Researcher: The target is an anti-sigma factor antagonist from Actinomycetes. Its site is a mostly helical surface with adjoining loops, and the binder is an 84-residue minibinder.

Target sequence: MSPLTITAQDAATGPVLEITGNLDYATAPELRKIVNGLTVAAGQLLVLDLAGLDFCDSSGISALLSARSLAIEQGAGTALAAVPANTARILRTVGLDRVFTIHPDVSAATARSAAAR

Starting binder: SLEELLKKYPKEMEKIGRKGYKLIKKGHKPKEILEEMKEPLAEFFKKVPGGQELIVPLIEKLFPDRDKRNEFYDGYFDYLLKNN

Computed backbone of the complex, before any changes:
């Protein structure tokens, strides 16, 4: 049991997914399922809050990228918030650190002036 | 940008694009395409500092279908992490 807990919240910018635990081969399908069930309005921002993320591997990275793809298909943007140092290193290693908009925390990601997007 | 890569590395980009398109046209599965393309892709983007992020728009072009794209990414990022 490698737990992954995903909690959805609403913010002014759009949905925020709080992702806690291990995001790996065994748990990535759960994130994909929740994201596939989301509706993100055009112009909104899907924020993936990674503050509680304990572990992330290639399957986890792929699931994050899949969430980005679904947001784009709905005319929305994406951002990662509070990326742990270990996960940030993985993103840099695979060349995805500049693919995602990354904020230090959810407050920064959901600020109305996130127009840097 | 992909445009800048095409200008600077026209032979390499043409070779990668033709190989990927040919495999897709023949109906190869994403994992089979991955096995053929993972090394040339990784080697090419290693030459282009800061260009590794361009893998995303390239793969979106090759695999418009999200499920096939996800299958490719799972194997490709695993390959990159094991070989860095």
């Amino acid at each position: 049991m490698s737990p992954l807990t995903i909690t959805a919240q609403d913010a002014a910018t759009g949905p925020v997914l709080e992702i806690t635990g291990n995001l790996d081969y065994a748990t990535a399908p759960e994130l994909r399922k929740i994201v596939n069930g989301l509706t993100v309005a055009a112009g909104q921002l899907l924020v993936l809050d990674l503050a509680g993320l304990d572990f992330c591997d290639s399957s986890g990275i792929s699931a994050l990228l899949s969430a980005r793809s679904l947001a784009i298909e709905q005319g929305a943007g994406t951002a990662l918030a509070a990326v742990p140092a270990n996960t940030a290193r993985i993103l840099r290693t695979v060349g995805l650190d500049r693919v995602f908009t990354i904020h230090p925390d959810v407050s920064a990601a959901t600020a109305r002036s996130a127009a840097a997007r | 940008s992909l445009e800048e890569l095409l200008k600077k590395y026209p032979k390499e980009m043409e070779k990668i694009g033709r190989k990927g398109y040919k495999l897709i046209k023949k109906g190869h599965k994403p994992k089979e395409i991955l096995e053929e393309m993972k090394e040339p892709l990784a080697e090419f983007f290693k030459k282009v500092p800061g260009g590794q992020e361009l893998i995303v728009p390239l793969i979106e072009k090759l695999f418009p279908d999200r499920d096939k794209r996800n299958e490719f990414y799972d194997g490709y990022f695993d390959y990159l992490l094991k070989n860095n």

How do they meet?

Modeller: Every structure and binding outcome here is a computational prediction, not a measurement. The binder uses its fourth and fifth helices. V56, Y73, F77, L80 and L81 cover a hydrophobic patch that includes target L65, I90, V94, L96 and V99, while R66, N70 and D74 meet polar residues nearby.

Researcher: Suppose we introduce V56F into the binder. What happens to binding?

Modeller: Predicted binding increases, making this the best design so far. On helix 4, valine rests against target L65 and V99, and phenylalanine also reaches L96. Fuller hydrophobic coverage probably outweighs the loss of contacts with target G95 and a salt bridge to R68.

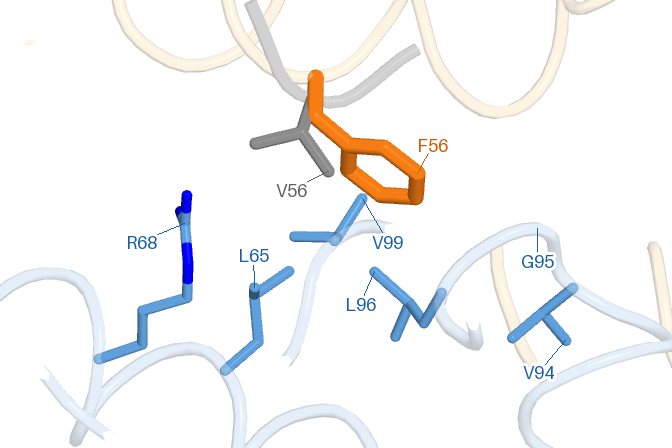
V56F beside target L65, L96 and V99, with the old side chain gray, the new one orange and target residues blue. Only one of the repeated predictions is pictured each time, with dashes for its possible hydrogen bonds; the text goes by what most predictions agree on, which may be fewer bonds.

Researcher: How does F56I+D74G+L81F look for binding?

Modeller: Poor; modelled binding deteriorates sharply. Isoleucine retains the contacts at 56, but on helix 5, glycine gives up D74's salt bridge to target R32 and hydrogen bond to S62. F81 keeps target I90 while losing S58, T93 and V94. Either loss could matter, and this mutant cannot separate them.

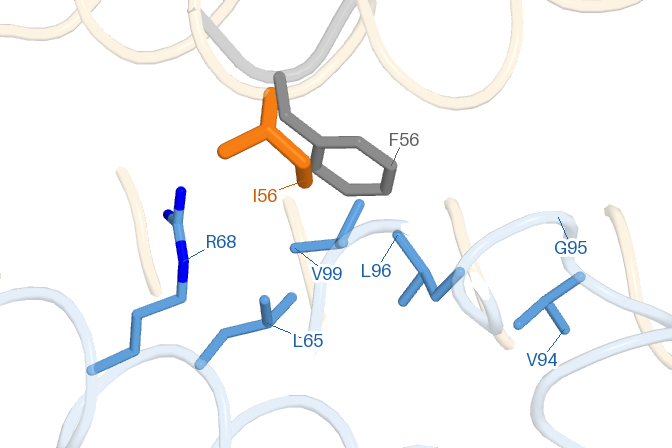
F56I beside target L65, L96 and V99.

Researcher: How would binding shift if the binder took on E60M?

Modeller: It is predicted to weaken greatly. On helix 4, glutamate only grazes target S69, whereas methionine lies against S69 and I72. The added contacts don't explain the decline.

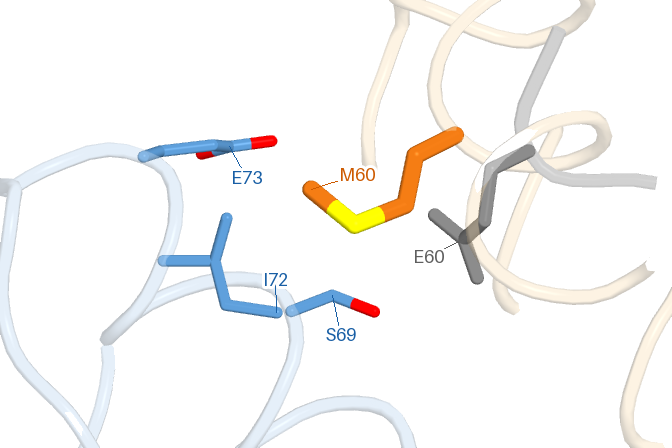
E60M near target S69, I72 and E73.

Researcher: Does E60Y push affinity up or down?

Modeller: Far down, in the prediction. Tyrosine merely brushes target S69 and E73. Both replacements remove a negative charge, which may be useful near target R68, though that is an inference. E60 stays.

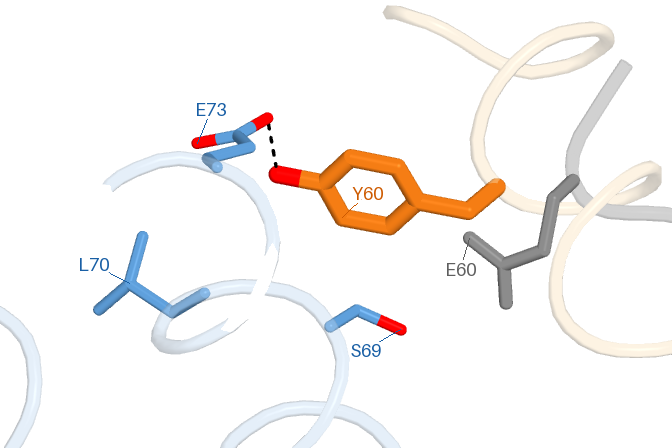
E60Y near target S69, L70 and E73.

Researcher: What happens if we introduce Q52M?

Modeller: Computed binding increases, and M52 is carried forward with F56. Glutamine, on helix 4, only skims the target from R92 to G95. Methionine settles against G95, L96 and V99, and its flexible, nonpolar chain probably suits that hydrophobic loop better than an amide does.

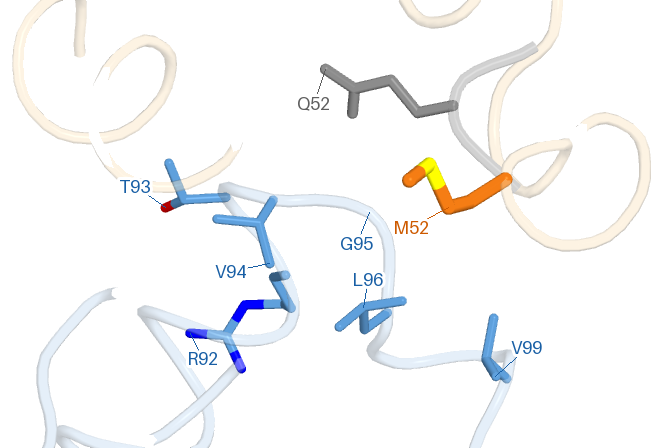
Q52M beside target G95, L96 and V99.

Researcher: How does L80N look?

Modeller: Poor, with a large drop in predicted binding. Both side chains reach target V94 from helix 5, but a polar amide is probably a bad partner for valine. Binder D74 also loses a hydrogen bond to target S58.

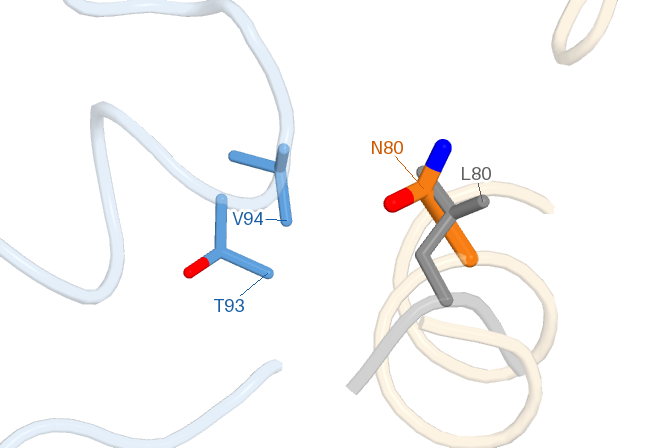
L80N beside target T93 and V94.

Researcher: How would binding shift with F77D?

Modeller: It is expected to weaken severely, and the binder can no longer be placed reliably. F77 sits centrally on helix 5, contacting target S58, I61, S62, L65, V94 and L96. Aspartate would remove that broad packing and put a charge in a largely nonpolar pocket.

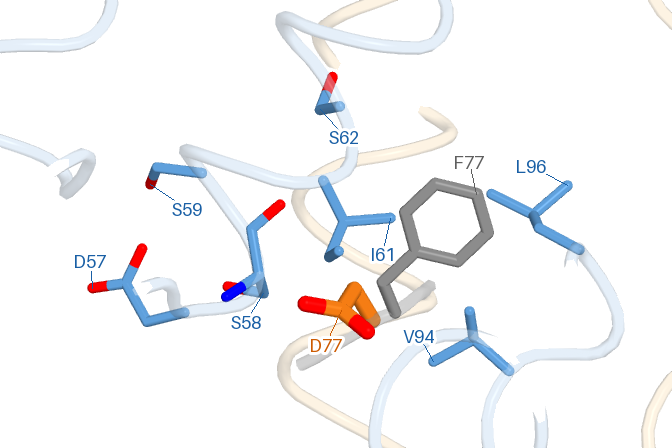
F77D, overlaid on the earlier design's pose, among target S58, I61, S62, V94 and L96.

Researcher: I'd welcome your opinion on whether K38E+F45D+L80V moves affinity up or down.

Modeller: Down by a wide predicted margin, with no trustworthy arrangement of the complex. K38 and F45, on helix 3, have no lasting target contact beforehand, while L80 meets target V94. A charge at 45 might disturb the binder's fold, but no single mutation can be blamed.

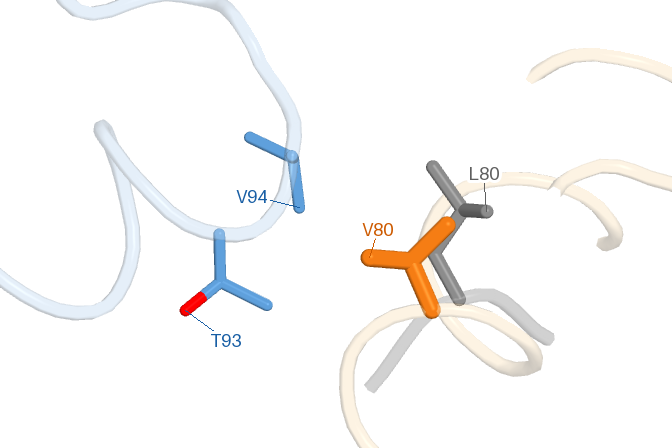
L80V near target T93 and V94.

Researcher: Say we introduce N70D. What happens?

Modeller: Modelled binding increases, so the best design so far now carries Q52M+V56F+N70D. On helix 5, aspartate keeps the backbone hydrogen bond to target S62 and adds a hydrogen bond to S66. A carboxylate is a good acceptor for a serine hydroxyl, and nearby target R32 may also favor its charge.

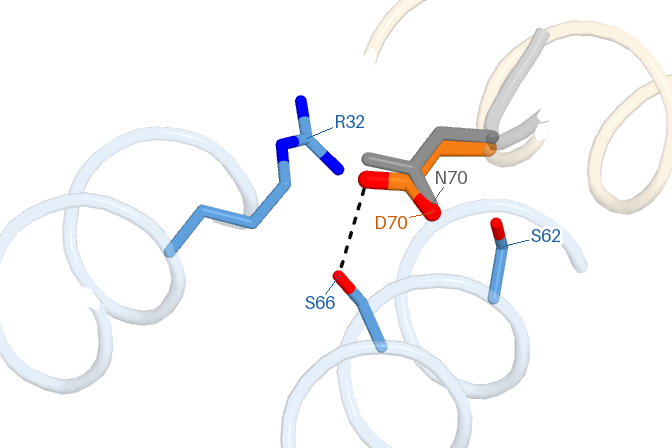
N70D beside target R32, S62 and S66.

Researcher: How does E71D+Y73F+L80V look for binding?

Modeller: Poor; predicted binding deteriorates. All three lie on helix 5. Position 71 makes no consistent target contact either way, F73 still meets target L65, and V80 touches T93 as well as V94. Elsewhere, binder F56 loses target V99, which may contribute, but the responsible mutation is unclear.

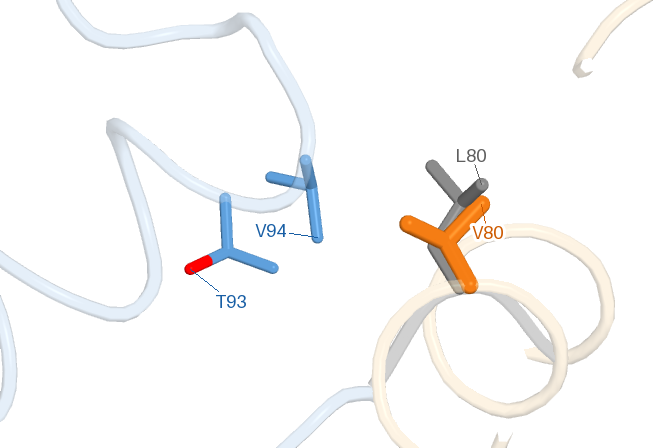
L80V beside target T93 and V94.

Researcher: How would binding shift if the binder took on P49A+M52I+L81F?

Modeller: It would weaken considerably, according to the model. Loop position 49 stays at the fringe of target R98. I52 lacks methionine's contact with target V99, and F81 lacks leucine's with T93 and V94. These nonpolar replacements may simply have less suitable shapes.

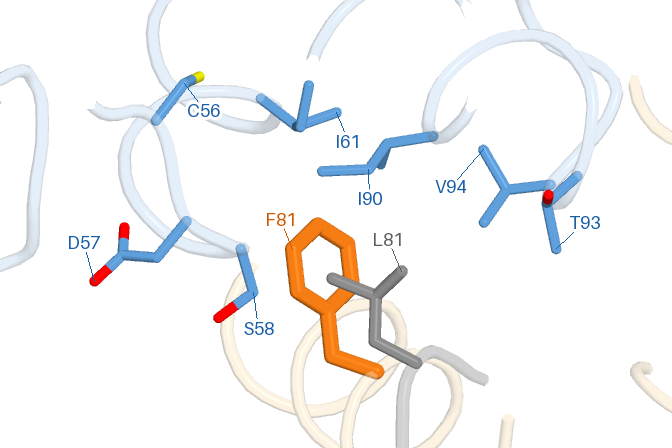
L81F among target S58, I90, T93 and V94.

Researcher: Does F56S+Y73W+D74F send affinity up or down?

Modeller: Steeply down, as computed. Serine gives up the packing against target L65 and V99, while tryptophan keeps position 73 on L65. F74 lies against target S58 and S59 but cannot reproduce aspartate's hydrogen bonds to them. Both hydrophobic and polar losses plausibly contribute.

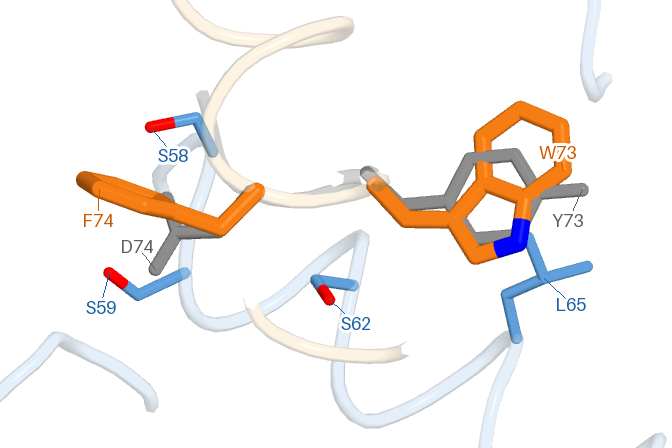
D74F and Y73W beside target S58, S59, S62 and L65.

Researcher: What happens to binding with F56D+D78S+L80I?

Modeller: It decreases in the prediction. D56 trades packing against target L65 and V99 for a salt bridge to R68. On helix 5, position 78 still only grazes target S58, and I80 adds T93 to V94. The new contacts apparently don't repay the lost packing, though the effects are entangled.

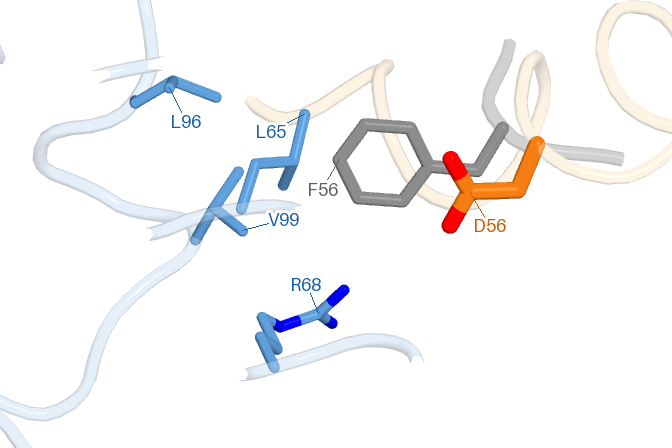
F56D near target L65, R68, L96 and V99.

Researcher: How does F77I+D78N+L80F look?

Modeller: Poor; computed binding falls a long way. I77 retains target S58, I61 and S62 but no longer reaches L65, V94 or L96. N78 remains peripheral, and F80 still meets target V94. Underfilling the central pocket is a plausible cause, consistent with F77D, but is not isolated here.

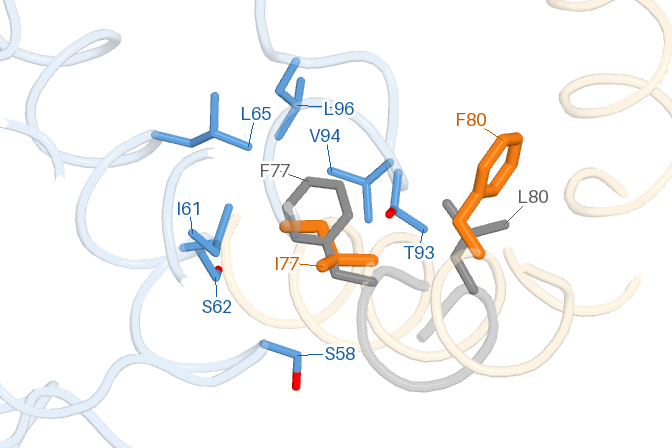
F77I and L80F among target I61, L65, V94 and L96.

Researcher: How would binding respond to R66N?

Modeller: It is predicted to weaken markedly. From helix 5, arginine hydrogen-bonds to target S69, lies along L70 and forms a salt bridge with E73. Asparagine scarcely reaches E73, suggesting that both length and positive charge matter.

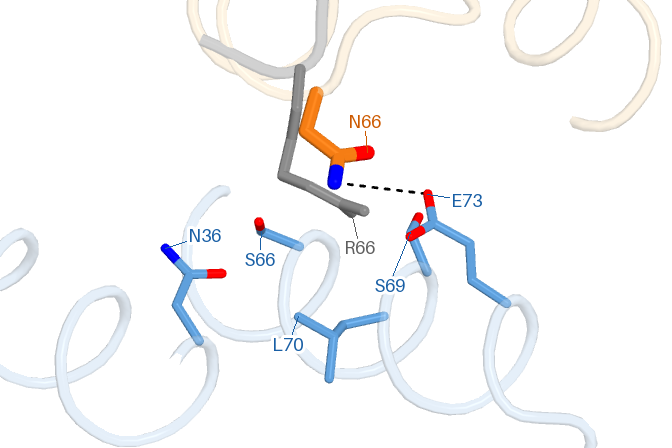
R66N near target S69, L70 and E73.

Researcher: In your view, does F56Y push affinity up or down?

Modeller: Down, and substantially, in the model. Tyrosine keeps target L65 and V99, adds L96 and hydrogen-bonds to the backbone of V94. However, binder M52 loses target V99, and binder E53 loses its salt bridge to target R68. Accommodating the hydroxyl may cost more than its bond returns.

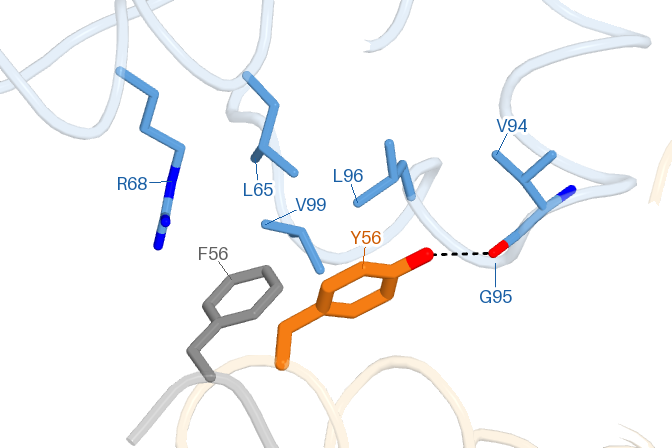
F56Y beside target L65, V94, L96 and V99.

Researcher: Suppose we introduce Y73F alone. What happens?

Modeller: Predicted binding decreases sharply. Either ring rests on target L65, so the local contacts offer no explanation. Elsewhere, binder M52 loses target V99, and binder E53 switches its salt bridge from target R68 to R98.

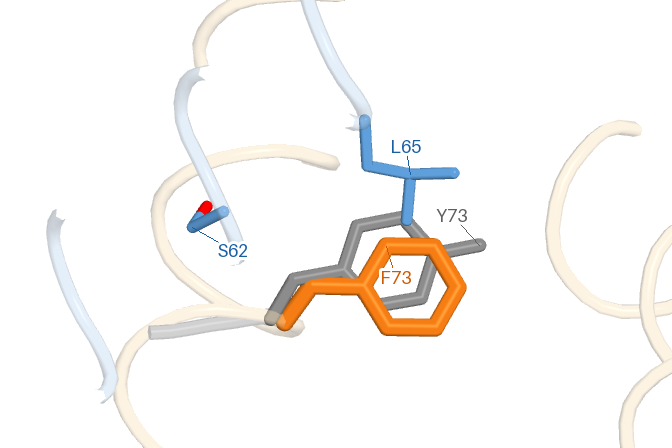
Y73F beside target S62 and L65.

Researcher: How does P49S+D74S+L81Y look for binding?

Modeller: Poor, with a large modelled decline. S49 loses a faint contact with target R98. S74 keeps a hydrogen bond to target S59 but loses those to its backbone and to S58. Y81 holds target I90 and T93 without S58 or V94. Together, these probably loosen helix 5's grip.

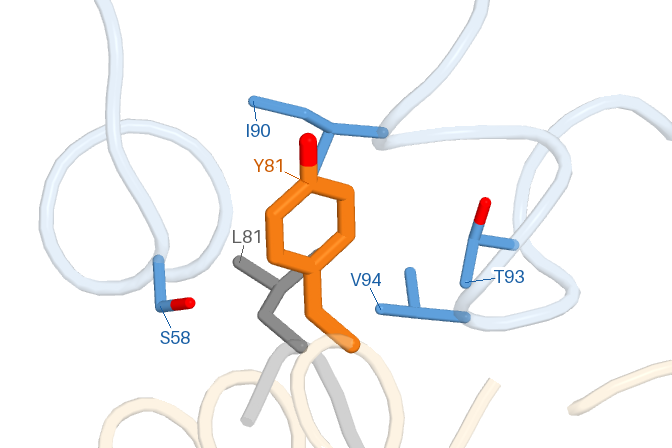
L81Y among target S58, I90, T93 and V94.

Researcher: How would binding shift if the binder took on F45A+F56I+Y73F?

Modeller: It is predicted to strengthen, and all three mutations are kept. Position 45 still has no regular target contact, I56 retains target L65 and V99, and F73 retains L65. Elsewhere, binder E60 gains a hydrogen bond to target S69, binder R69 a salt bridge to target E73, and binder N84 a contact with target T93. Since Y73F alone is unfavorable, the combination may let the helices settle differently, but no one mutation earns the credit.

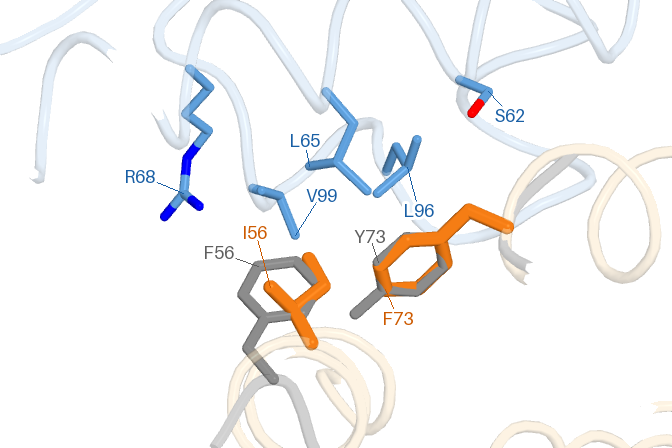
F56I and Y73F near target S62, L65, L96 and V99.

Researcher: Which design is best overall?

Modeller: The one carrying F45A+Q52M+V56I+N70D+Y73F relative to the start. Its predicted binding is far better than the starting binder's, and its interface is modelled with confidence.

Final sequence: SLEELLKKYPKEMEKIGRKGYKLIKKGHKPKEILEEMKEPLAEFAKKVPGGMELIIPLIEKLFPDRDKRDEFFDGYFDYLLKNN

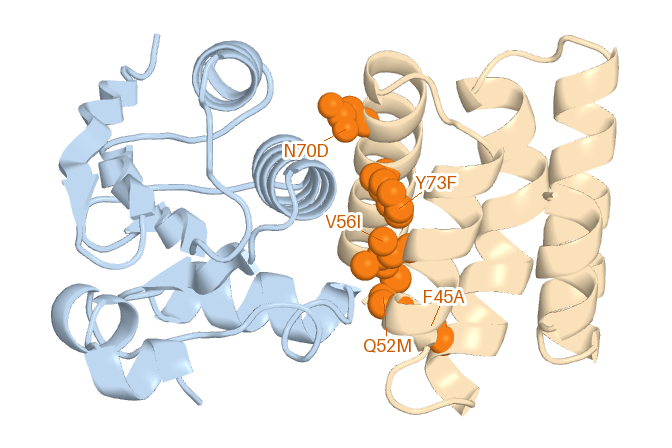
The whole final complex, with the target pale blue, the binder pale orange and side chains that differ from the start as orange spheres.

Researcher: What does this target want from a binder?

Modeller: The predictions favor a closely fitted hydrophobic center. Binder F77 spans the pocket lined by target I61, L65, V94 and L96, with leucines at 80 and 81 covering the area around V94. Position 52 favors methionine by the target's G95 loop. Position 56 favors a nonpolar side chain against target L65 and V99: phenylalanine, or isoleucine in the final combination. An aromatic ring at 73 also covers L65, though which ring is preferred depends on the accompanying mutations.

Around that center, they favor matched polar partners: binder R66 for target E73, binder D70 for target R32, S62 and S66, and binder D74 for target S58 and S59, with glutamate retained at 60. They disfavor a charge at 77, an amide at 80, a hydroxyl at 56 and a short, neutral residue at 66. Mutants that replace D74 or put an aromatic ring at 81 also fare badly, although that evidence comes only from combinations.